Q: The target is an AP2-like integrase N-terminal domain-containing protein from Pseudoflavonifractor sp. An85, possibly just one domain: MAVMDGEGSVTWITVEYDIGNREWEARCEGRAFRYPLDRCASESTAARKALRERYHSEGLRVKVDRLESHKHHGRDLWDFKARFHVR

The starting nanobody, numbered sequentially, is: QVQLQESGGGLVQAGGSLRLSCAASGTISSIFRMGWYRQAPGKEREFVATIFSNGGTYYADSVKGRFTISRDNAKNTVYLQMNSLKPEDTAVYYCAVLVDLNGRGNRADEYWGQGTQVTVSS

Where do they meet?

A: The target offers strands bearing Trp12 and Val86, a helix bearing Arg54, Tyr55 and Glu58, and loop residues Glu29 and Leu60. All three nanobody CDRs take part, along with framework Tyr37 and Phe47. Every structure and outcome here is computed, not measured.

Q: The first trial is Glu110Gln. This CDR3 glutamate forms salt bridges with the target's Arg31 and Arg54.

A: It is a predicted loss, leaving no reliable pose. The charge pairing probably matters in this setting.

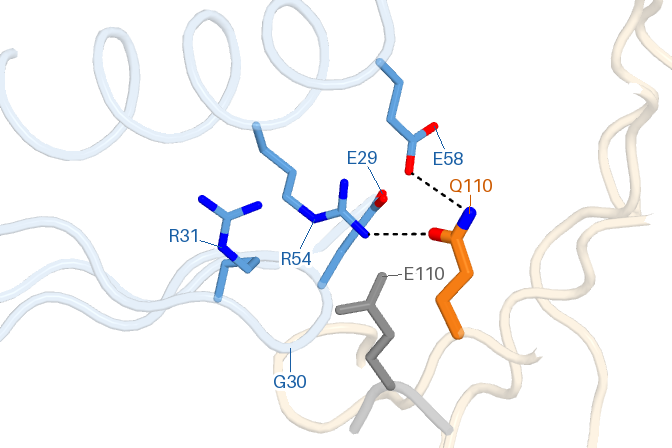
Glu110Gln near the target's Arg31 and Arg54, with the old side chain gray, the new orange and target residues blue. The close-ups each come from a single predicted structure, whose polar contacts are dashed; the description keeps to bonds found in a majority of the models.

Q: What about Ser53Gly in CDR2, where serine grazes the target's Ala2?

A: The prediction is about level. The pose shifts, and glycine makes no lasting contact.

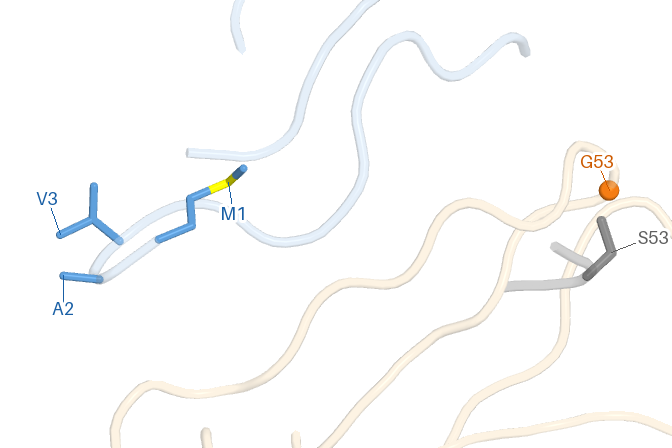
Ser53Gly beside the target's Met1, Ala2 and Val3.

Q: And Ser53Met, at the same spot?

A: Again there is no appreciable change. Methionine finds no steady partner, suggesting this side chain contributes little.

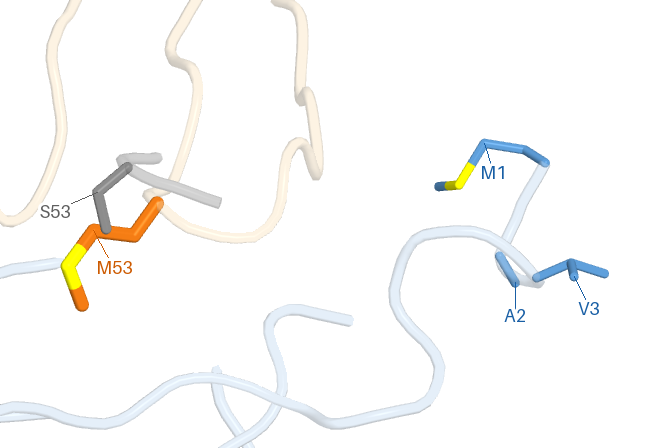
Ser53Met beside the target's Met1, Ala2 and Val3.

Q: CDR2's Phe52 rests against the target's Ala2 and Tyr55. How does Phe52Ile fare?

A: It comes out behind in the prediction, without a dependable pose. Branched isoleucine may fit this surface poorly.

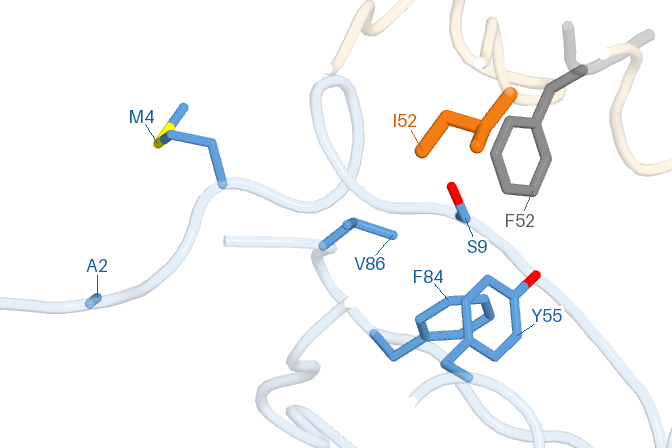
Phe52Ile near the target's Ala2, Tyr55 and Phe84.

Q: Next is Phe52Tyr + Gly56Leu + Leu98Phe. Besides Phe52's contacts, Gly56 brushes the target's Met4, and CDR3's Leu98 lies against its Glu29.

A: The result is a predicted loss, with placement uncertain. All three add bulk, but none can be singled out.

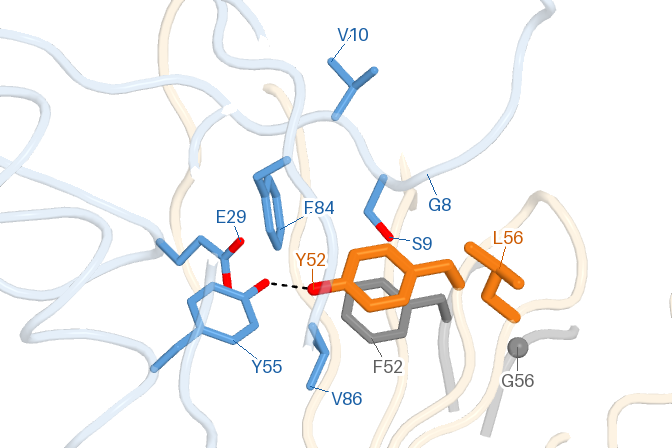
Phe52Tyr and Gly56Leu, with target residues including Ser9 and Tyr55.

Q: What of Phe32Tyr + Leu98Ser + Glu110Gln? CDR1's Phe32 touches the target's Trp12, while Leu98 meets its Glu29 and Glu110 its two arginines.

A: This comes out ahead in the prediction and becomes the parent sequence. Tyr32 covers the target's Val10, Thr11 and Trp12, hydrogen-bonding to the last. Ser98 and Gln110 hydrogen-bond to the target's Glu29 and Arg54, respectively. Since Glu110Gln alone loses, the new hydroxyls plausibly compensate, though their shares are unknown.

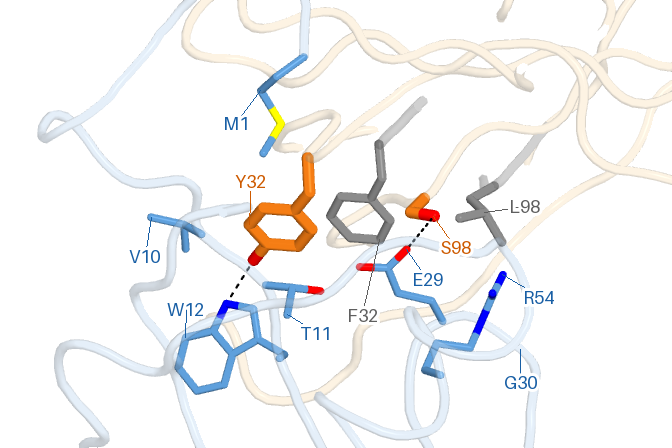
Phe32Tyr and Leu98Ser near the target's Val10, Trp12 and Glu29.

Q: Phe52 now nestles among the target's Ser9, Tyr55, Phe84 and Val86. What does Phe52Tyr do alone?

A: It brings a large predicted loss and no trustworthy pose. This mostly hydrophobic patch may have neither room nor a partner for the hydroxyl.

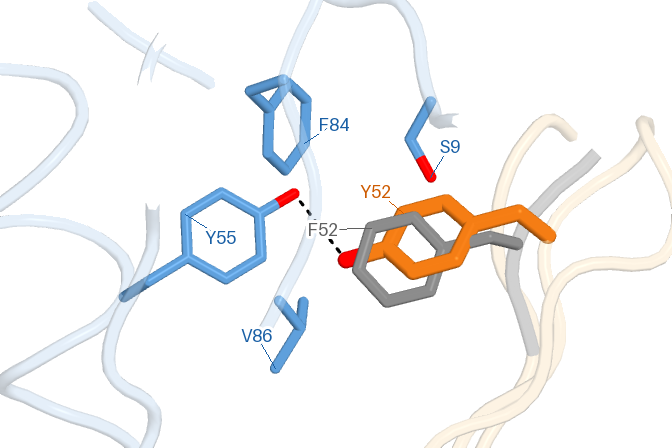
Phe52Tyr among the target's Ser9, Tyr55, Phe84 and Val86.

Q: And Arg104Tyr, where CDR3's arginine skims the target's Trp12?

A: The prediction hardly moves. Tyrosine is just as peripheral.

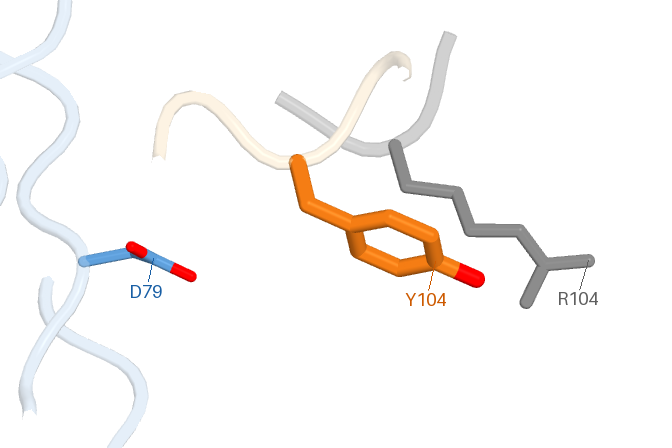
Arg104Tyr near the target's Asp79.

Q: CDR2's Tyr58 leans on the target's Leu60 and Val86. What happens with Tyr58Glu?

A: It falls far behind in the prediction, and the pose becomes uncertain. A charge against two hydrophobic side chains is probably costly.

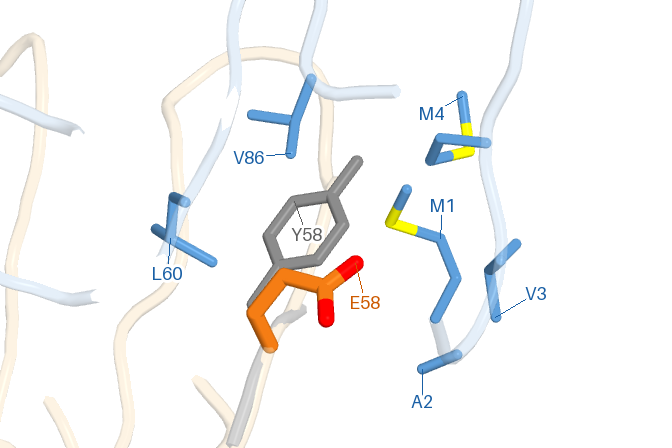
Tyr58Glu laid onto the earlier pose, near the target's Leu60 and Val86.

Q: How about Val99Ala in CDR3? Valine has no steady target contact.

A: That is a large predicted gain, and the mutation joins the parent sequence. Alanine has no steady contact either, but the binder's Ala108 gains a backbone-to-backbone hydrogen bond with the target's Glu29. Perhaps the smaller side chain lets the loop settle differently.

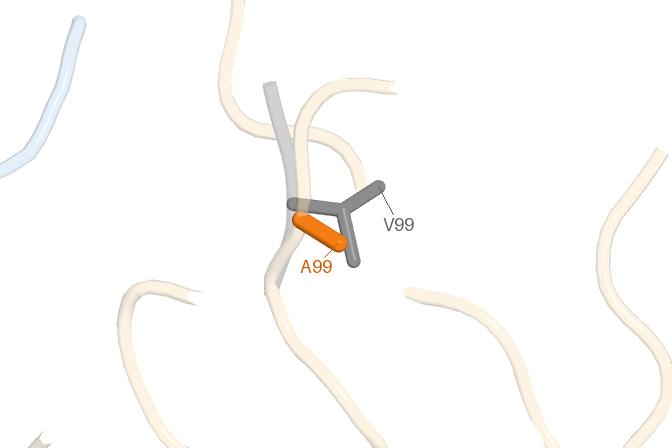
Val99Ala, with no target residue close enough to draw.

Q: Consider Tyr32Met + Arg33Lys + Arg107Lys. Tyr32 contacts the target's Val10 and Trp12, and Arg107 grazes that tryptophan. CDR1's Arg33 forms salt bridges with the target's Glu29 and Glu58 and hydrogen-bonds to its Tyr55.

A: Together they give a large predicted loss. Lys33 keeps the bridge to the target's Glu29 but loses the other bridge and the hydrogen bond. Met32 packs without hydrogen-bonding, and Lys107 has no steady contact. Lysine probably cannot span arginine's several partners, though this trial does not isolate that.

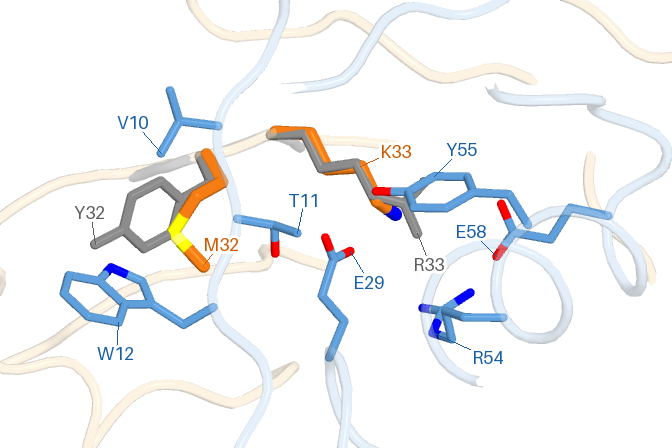
Arg33Lys and Tyr32Met near the target's Trp12, Glu29, Tyr55 and Glu58.

Q: CDR3's Asn106 sits against the target's Trp12. What about Asn106Ala?

A: It comes out behind in the prediction. Alanine hardly reaches the tryptophan, and the binder's Tyr32 loses the target's Val10, suggesting looser packing along this strand.

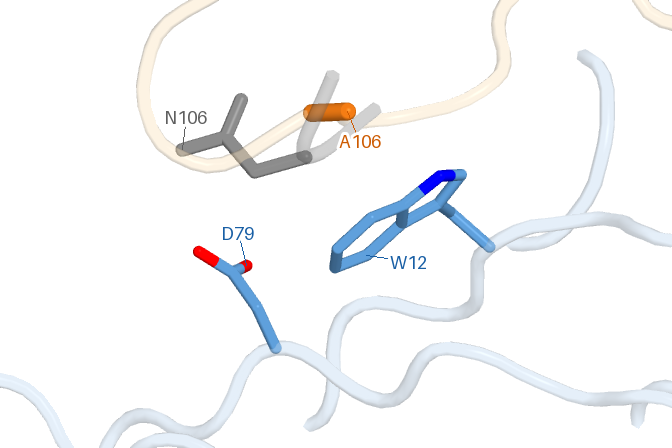
Asn106Ala near the target's Trp12 and Asp79.

Q: Next comes Tyr32Thr + Phe52Leu + Gly105Asp. Tyr32 and Gly105's backbone both hydrogen-bond to the target's Trp12, and Phe52 occupies its hydrophobic patch.

A: The prediction is roughly even. Both bonds disappear, and Leu52 keeps only the target's Ser9 and Tyr55. New hydrogen bonds, from the binder's Ser53 to the target's Val10 backbone and from the binder's Asn54 to the target's Ser9, may compensate.

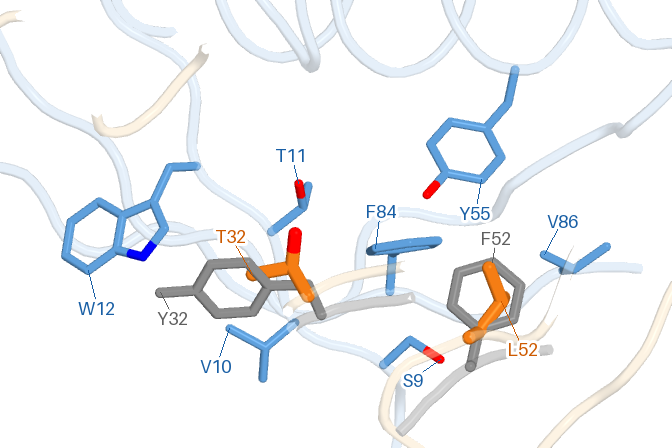
Phe52Leu and Tyr32Thr near the target's Ser9, Val10, Trp12 and Tyr55.

Q: And Arg33Ser + Tyr58His + Asn106Phe? The old residues contact the target's glutamates and Tyr55, its Leu60 and Val86, and its Trp12, respectively.

A: A large predicted loss follows, with no convincing pose. Removing Arg33's salt bridges is a likely contributor, but three contact points change at once.

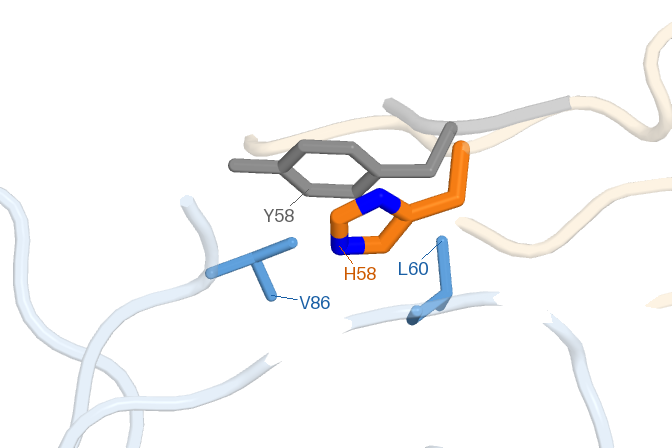
Tyr58His laid onto the earlier pose, beside the target's Leu60 and Val86.

Q: What does Arg107Leu do, given arginine's glancing contact with the target's Trp12?

A: It makes little predicted difference. Leucine holds no steady contact, and the binder's Asp100 replaces Asn106 against that tryptophan, perhaps an even trade.

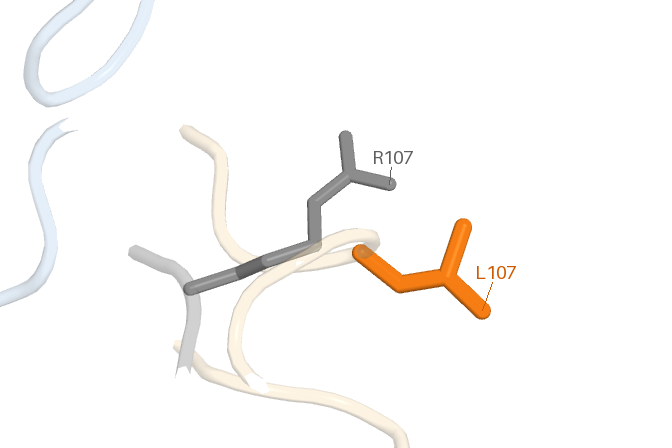
Arg107Leu, with the old binder laid onto the new pose and no target residue close enough to draw.

Q: How does Tyr58Ala fare, where the ring touches the target's Leu60 and Val86?

A: It is a predicted gain and enters the parent sequence. Alanine retains contact with the target's Leu60, which the binder's Phe47 now packs against too. Unlike glutamate, a small nonpolar side chain may allow a closer fit without burying charge.

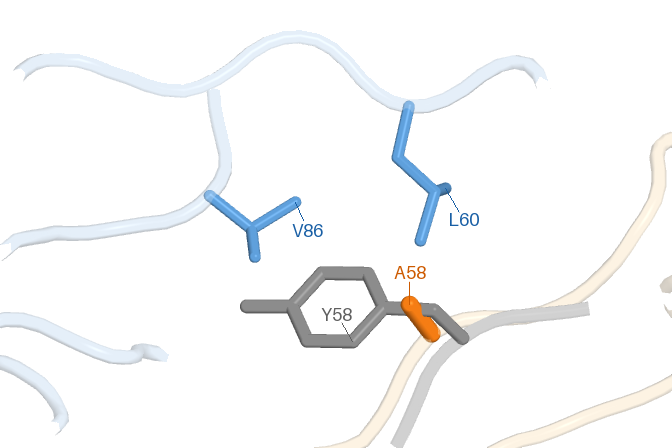
Tyr58Ala beside the target's Leu60 and Val86.

Q: Gln110 hydrogen-bonds to the target's Arg54. What about Gln110Asn?

A: The two are about tied in the prediction. The shorter amide bonds to the target's Glu29 backbone instead, while the binder's Ser98 loses its bond to that residue. The exchange apparently balances.

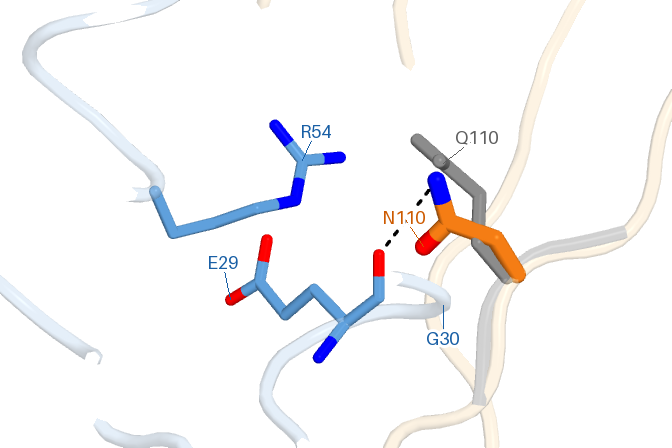
Gln110Asn near the target's Glu29, Gly30 and Arg54.

Q: And Tyr32His, where tyrosine packs against the target's Val10 and Trp12 and hydrogen-bonds to the latter?

A: Histidine comes out behind in the prediction. It bonds to the target's Val10 backbone and touches Thr11 but leaves Trp12, as do the binder's Asn106 and Ala108. The binder's Arg107 moves in, apparently without making up the difference.

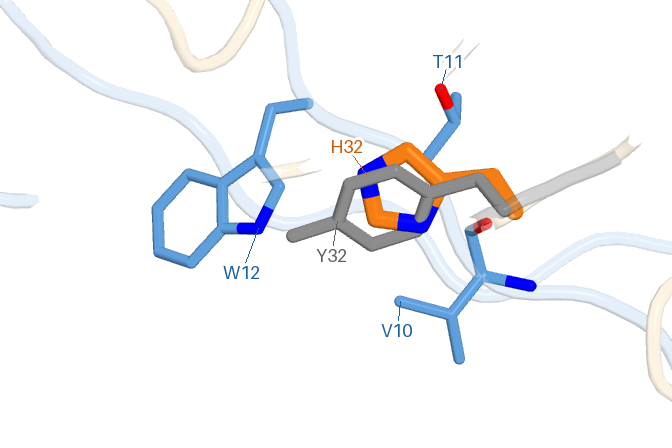
Tyr32His near the target's Val10, Thr11 and Trp12.

Q: Which design is best overall?

A: Phe32Tyr + Tyr58Ala + Leu98Ser + Val99Ala + Glu110Gln comes out far ahead of the start in the prediction, with a confidently modelled interface: QVQLQESGGGLVQAGGSLRLSCAASGTISSIYRMGWYRQAPGKEREFVATIFSNGGTAYADSVKGRFTISRDNAKNTVYLQMNSLKPEDTAVYYCAVSADLNGRGNRADQYWGQGTQVTVSS

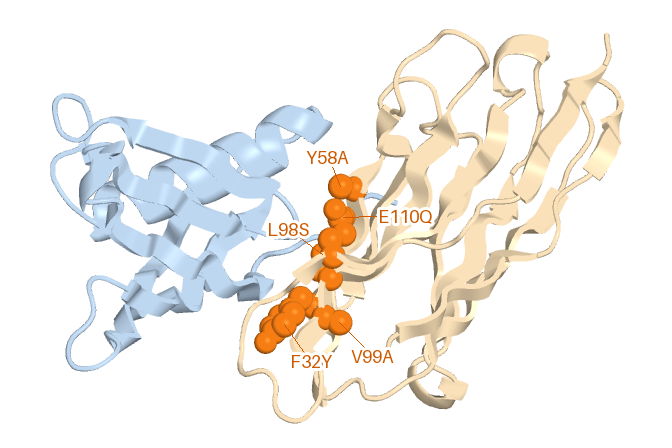
The final complex, target pale blue and binder pale orange, with side chains that differ from the start as orange spheres.

Q: What does this target want from a binder?

A: The predictions favor Arg33 spanning the target's Glu29, Tyr55 and Glu58, supported by framework Tyr37 and Phe47. They favor Phe52 on the hydrophobic patch, and Tyr32 and Asn106 against the target's Trp12. Polar Ser98 and an amide at binder position 110 suit the target's Glu29 and Arg54 region, although the amide loses when introduced alone. Alanine is preferred at binder positions 58 and 99, while 53, 104 and 107 appear tolerant.

They disfavor tyrosine or isoleucine at binder position 52, glutamate at 58, histidine at 32 and alanine at 106. Replacing Arg33 also looks risky, though that evidence comes only from combined mutations.